A single phenylalanine stood out in the binding site, a largely helical surface of alanines, threonines and a few larger or charged residues. The target was a YCII-related domain-containing protein from Sagittula, possibly one domain of it, and the binder was a 77-residue helical minibinder. All structures and effects on binding were computed estimates, plausible but never measured.

Target sequence: MLIPEGHHLFIIDLTYVAGAEKIDLHRTAHMAFVATCLADGFILLSGPKVPRDGGVIVAVARDLAAAQARMAEDPFVIHGLVAVTYTEVDPGTRHPTLRDL

Starting binder: STPEEEEAAAEVPLLMEEFLRLVEEVLEEGDEEARLTAEYLYSLRERVANEMSPVKARRVLRVMIAILRQFLEEAAQ

Predicted starting complex, target first:
Amino acid sequence: MLIPEGHHLFIIDLTYVAGAEKIDLHRTAHMAFVATCLADGFILLSGPKVPRDGGVIVAVARDLAAAQARMAEDPFVIHGLVAVTYTEVDPGTRHPTLRDL
Amino acid sequence: STPEEEEAAAEVPLLMEEFLRLVEEVLEEGDEEARLTAEYLYSLRERVANEMSPVKARRVLRVMIAILRQFLEEAAQ
Repeated sequence: MLIPEGHHLFIIDLTYVAGAEKIDLHRTAHMAFVATCLADGFILLSGPKVPRDGGVIVAVARDLAAAQARMAEDPFVIHGLVAVTYTEVDPGTRHPTLRDL
Repeated sequence: STPEEEEAAAEVPLLMEEFLRLVEEVLEEGDEEARLTAEYLYSLRERVANEMSPVKARRVLRVMIAILRQFLEEAAQ
């Protein structure tokens, strides 16, 4: 089960607040953060927003503090390149193909 | 423990050794973007070693190794 008992989803909105050159320098390290978090189960999916002023991470954590602690390790956050907002979701209604998330 | 956990526990030290070797190569041969990435990945080593189950650690190490190998392949071209 990708969302264990006692855990919630977090919709994490990242909006760029730095110039493209600085973001580009750290983009690959940010993608490494995303890839390792996919592997360890913190991140379920992520992608660029439309329009591409940042991205969204869909994550799993016990509470907001845990999600914030993990996001503090994101190179984009470490270098002050994004503004971050969190929406905590108790995902009660699901499409049948996602029931086992 | 399960057979899968036992297999992973045996593999993790070998994967960690390979990972650390690749970090050194990327820090020496990579451009700034690659070096920043390797430094980030290196910072995860203690959590991987001390805070993850063997199966999860193996999965994460394989991802980290794949990322570093891609940089070295690109540097060789």

## Round 1: L41R

Once L41R was introduced, the binder was predicted to bind far more weakly, and the substitution was dropped. L41, in binder helix 2, had rested against target A32. The variant could not be placed reliably, perhaps because a long, charged side chain suited this small nonpolar spot poorly.

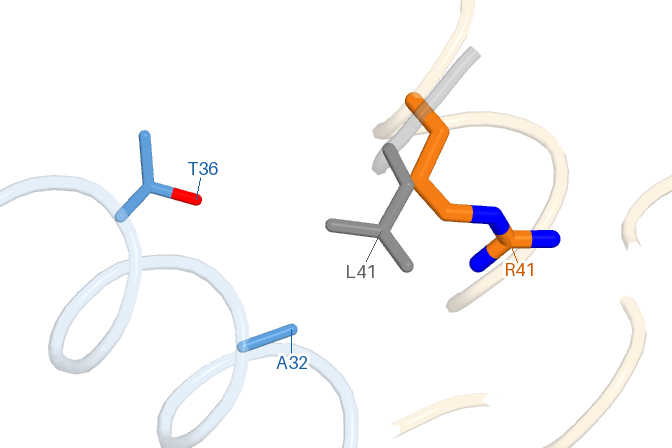
L41R near target A32 and T36, with the old side chain gray, the new one orange and target residues blue. In every panel, a dashed line is a polar contact in that particular model; the text goes by what most predictions agree on, which may be fewer bonds.

## Round 2: Y40I and M64T

Y40I with M64T was expected to weaken binding greatly, and neither was kept. Y40 in helix 2 had lain against target A32, F33 and P75, while M64 in helix 3 had only grazed target T36. No dependable binding geometry emerged. Losing the broad aromatic ring was a plausible cause, but the two substitutions were not separated.

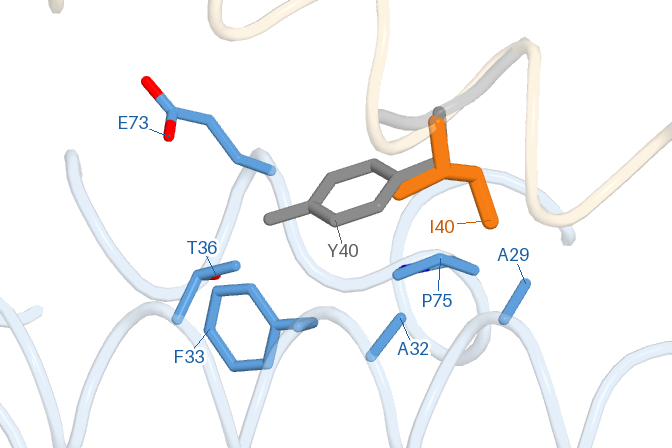
Y40I laid onto the earlier design's pose, near target A32, F33 and P75.

## Round 3: R47M

The takeaway for R47M was that predicted binding deteriorated sharply, so arginine stayed. R47 in helix 2 had formed a salt bridge with target E73, despite the like charge of target R70 nearby. Methionine scarcely reached either. The lost charge pairing probably outweighed both the relief from repulsion and a new contact between binder M52 and target D40.

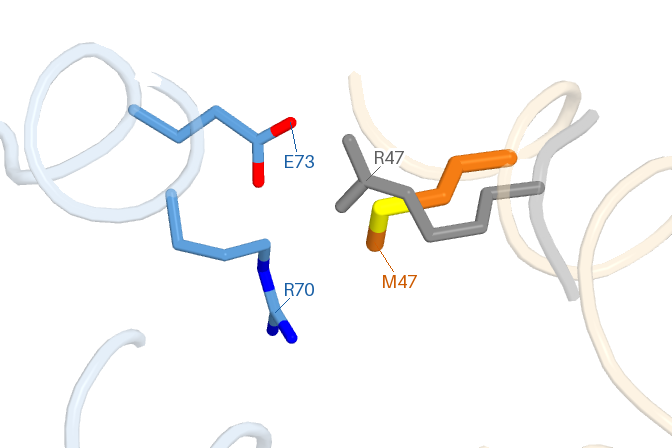
R47M beside target R70 and E73.

## Round 4: Y40F

For Y40F, the computed verdict was a gain, and the variant became the best design so far. Phenylalanine kept the ring's contacts with target A32, F33 and P75, suggesting that this nonpolar patch had no use for the hydroxyl. Binder R47 added a salt bridge to target D40, while binder T37 and L41 lost their packing against target T28 and A32, respectively.

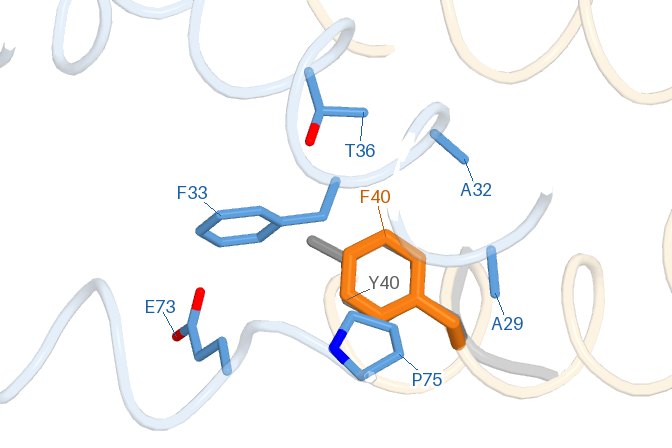
Y40F among target A32, F33 and P75.

## Round 5: V63T

With V63T, modelled binding was essentially unaffected, and valine was retained. Threonine has a similar branched shape and sat against target A35 as valine had, so this helix 3 position apparently tolerated a hydroxyl. Contact with target T36 passed from binder V60 to M64.

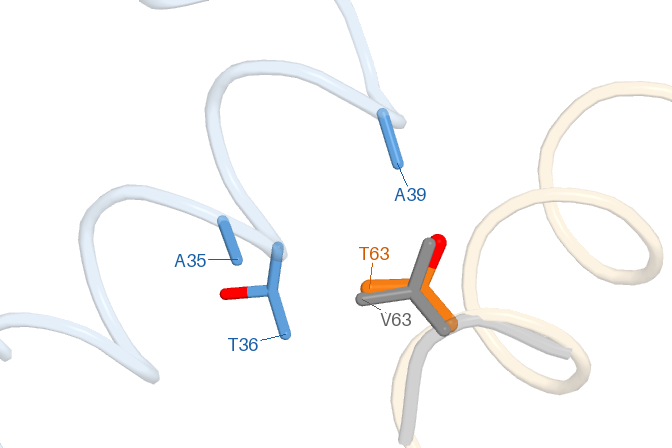
V63T near target A35, T36 and A39.

## Round 6: E33S

E33S registered as a predicted improvement on the best design so far and was carried forward. E33 in helix 2 had leaned on target T28 and hydrogen-bonded to it, whereas serine only brushed target L25 and T28. Binder T37 and L41 regained their packing against target T28 and A32. The shorter side chain may have let the helix settle more closely.

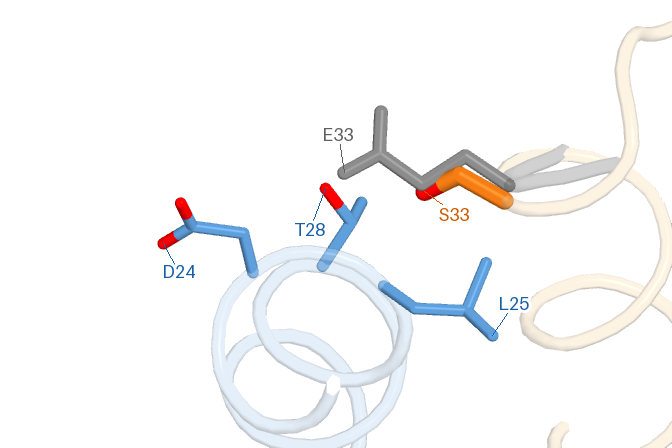
E33S near target D24, L25 and T28.

## Round 7: E32I

Once E32I was made, the modelled binder was neither tighter nor weaker, and glutamate stayed. Both side chains at this helix 2 position lay against target L25, so extra hydrophobicity brought no evident benefit. Binder S33 gained a hydrogen bond to target T28, while binder L41 lost contact with target A32.

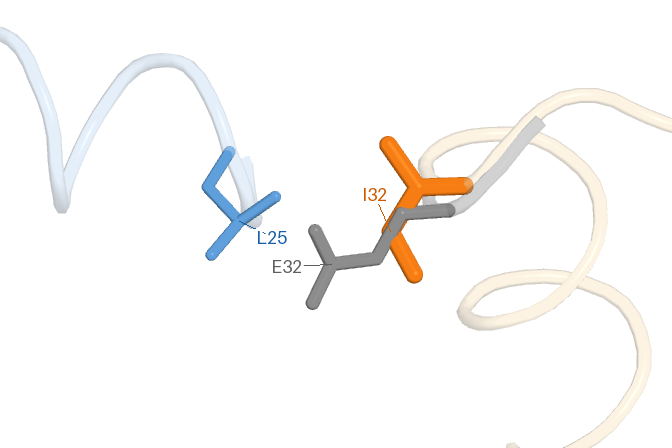
E32I beside target L25.

## Round 8: E32D and V63W

E32D with V63W was expected to weaken binding severely, and both were discarded. Binder E32 had contacted target L25, and binder V63 target A35, but the variant's position on the target was uncertain. Tryptophan may have been too bulky to fit against the target helix, although a contribution from aspartate could not be excluded.

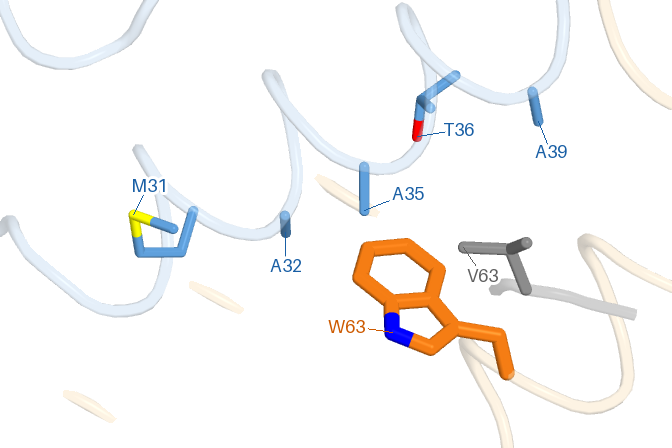
V63W near target M31, A32, A35, T36 and A39.

## Round 9: L36A

The upshot of L36A was a steep decline in predicted binding, so leucine remained. L36 in helix 2 had nestled against target L25. Alanine made only marginal contact with target A29, and binder T37 lost its packing against target T28. This end of the interface seemed to need a nonpolar side chain long enough to reach the target leucine.

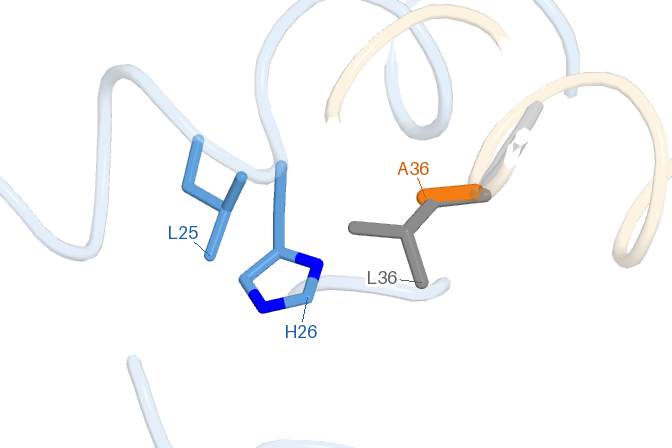
L36A near target L25 and H26.

## Round 10: L14A

For L14A, the computed verdict was neutral, and it was not adopted. Position 14 lay in binder helix 1, where neither leucine nor alanine made lasting contact with the target, which probably explained the indifference.

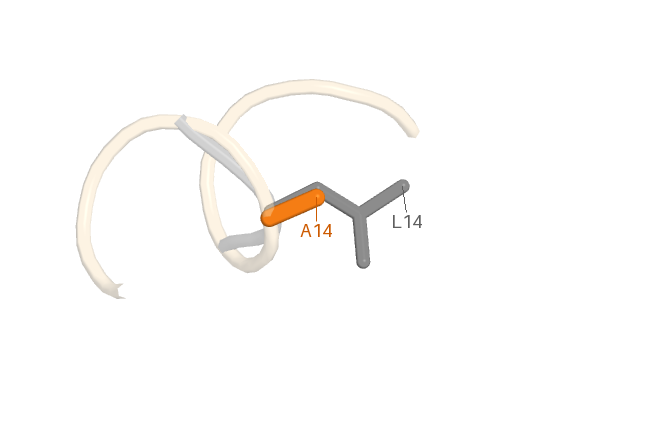
L14A, with no target residue close enough to be drawn.

## Round 11: L44Q and F71L

With L44Q and F71L together, modelled binding improved, and both entered the best design so far. In helix 2, L44 had rested on target T36, whereas glutamine hydrogen-bonded to target E73. In helix 3, F71 had lain against target T28, which leucine hardly reached. Binder L36, R47 and M52 gained packing against target H26, R70 and D40, respectively. An amide is a suitable partner for glutamate, but neither substitution could be credited alone.

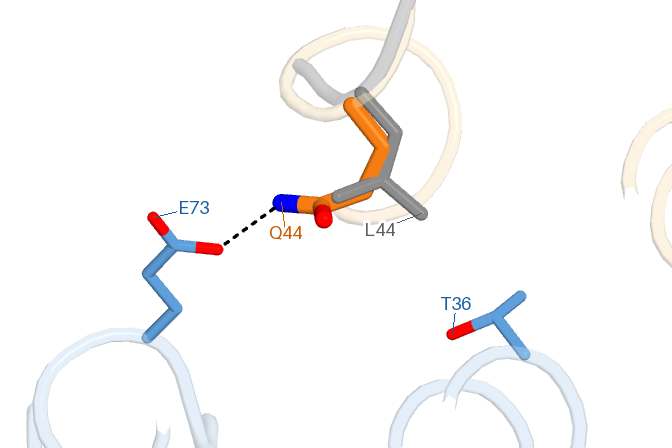
L44Q between target T36 and E73.

## Round 12: K56Q

K56Q registered no predicted change from the best design so far and was set aside. K56 in helix 3 had lain against target D40 and hydrogen-bonded to its backbone. Glutamine kept only the hydrogen bond, suggesting that the positive charge and packing added little.

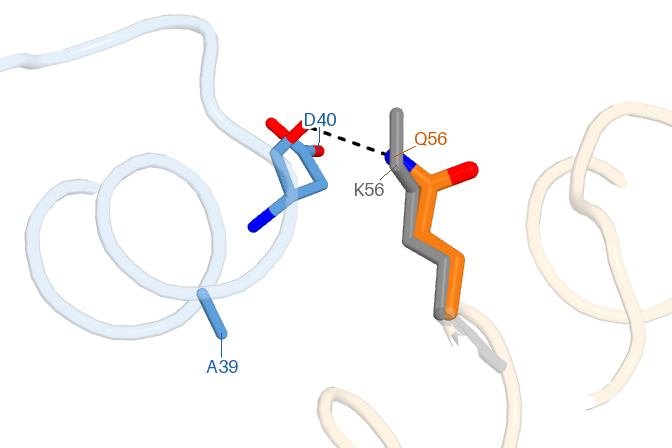
K56Q near target A39 and D40.

## Round 13: K56P

Once K56P was introduced, predicted affinity stayed about the same, and lysine was again retained. Proline made no persistent target contact, so even the hydrogen bond to the backbone of target D40 appeared dispensable. Proline often disrupts helices, but was perhaps tolerated here because it sat near the start of one.

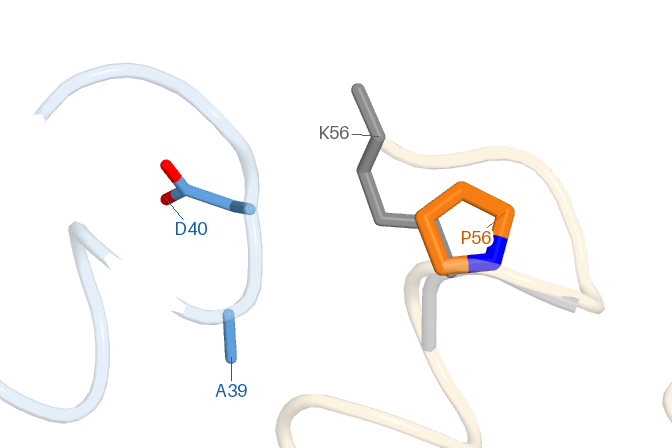
K56P near target A39 and D40.

## Round 14: E32A

E32A was expected to leave binding as it was, and was not taken forward. Alanine only skimmed target L25, against which glutamate had packed. Together with E32I, this suggested that binder position 32 contributed little.

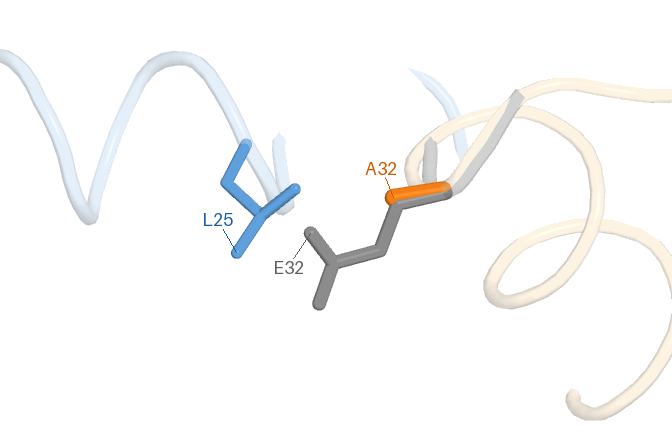
E32A beside target L25.

## Round 15: S33Q and M64P

The takeaway for S33Q with M64P was that predicted binding deteriorated, and both were rejected. Unlike serine, glutamine packed against target L25 and hydrogen-bonded to target T28 and the backbone of target D24. Proline largely gave up methionine's contact with target T36, which binder V63 picked up, and binder L36 lost target H26. A proline within helix 3 may have distorted it, or a long residue at position 33 may again have hindered seating. The pair left this unresolved.

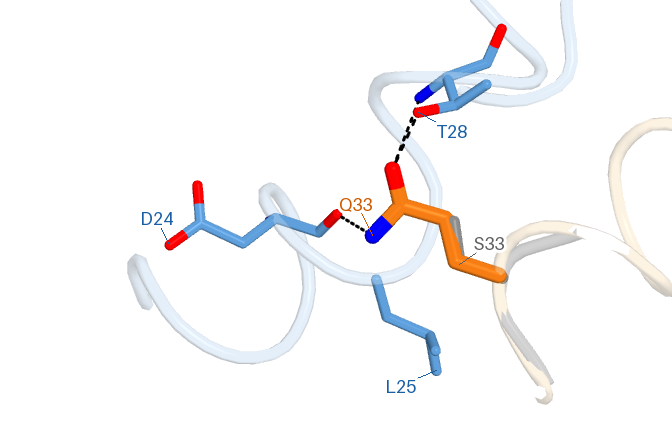
S33Q near target D24, L25 and T28.

## Round 16: L41V

For L41V, the computed verdict was neutral, and leucine stayed. Valine made only slight contact with target A32, where leucine had packed. Set beside L41R, this implied that avoiding a long, charged side chain mattered more than preserving that contact.

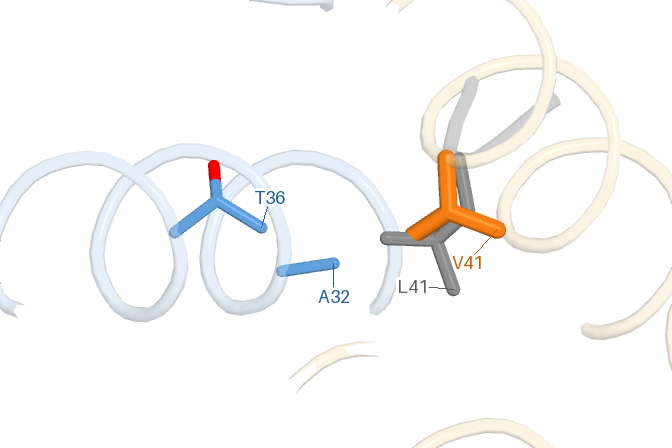
L41V near target A32 and T36.

## The final design

The best design overall came from round 11 and carried E33S, Y40F, L44Q and F71L. It was predicted to bind far better than the starting design, with a confidently modelled interface formed mainly by helices 2 and 3.

Final binder: STPEEEEAAAEVPLLMEEFLRLVEEVLEEGDESARLTAEFLYSQRERVANEMSPVKARRVLRVMIAILRQLLEEAAQ

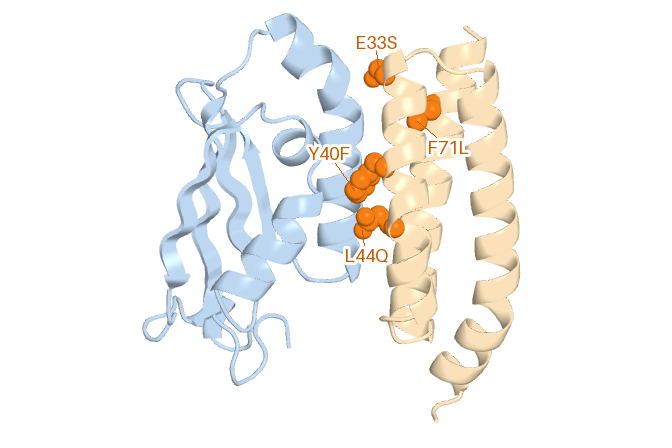
The final complex, with the target pale blue, the binder pale orange and side chains that differ from the start as orange spheres.

## What the predictions favored

The predictions favored three anchors on binder helix 2: a sizeable nonpolar residue at position 36 against target L25 and H26, an aromatic ring at 40 against target A32, F33 and P75, and a positive charge at 47 paired with target E73. Phenylalanine was preferred to tyrosine at 40, serine to glutamate at 33, and leucine or valine to arginine at 41. Glutamine at 44, hydrogen-bonded to target E73, was favored in combination with leucine at 71.

Binder T37 and helix 3 residues R59, V60, V63, M64 and I67 completed the modelled contact along target residues T28 to D40. Valine and threonine both suited position 63, while positions 14, 32 and 56 accepted every single substitution tried.

The clearest changes to avoid were arginine at 41, loss of the charge at 47 and truncation of the leucine at 36. Isoleucine at 40, tryptophan at 63 and proline at 64 were also suspect, although each was tested only alongside a second substitution.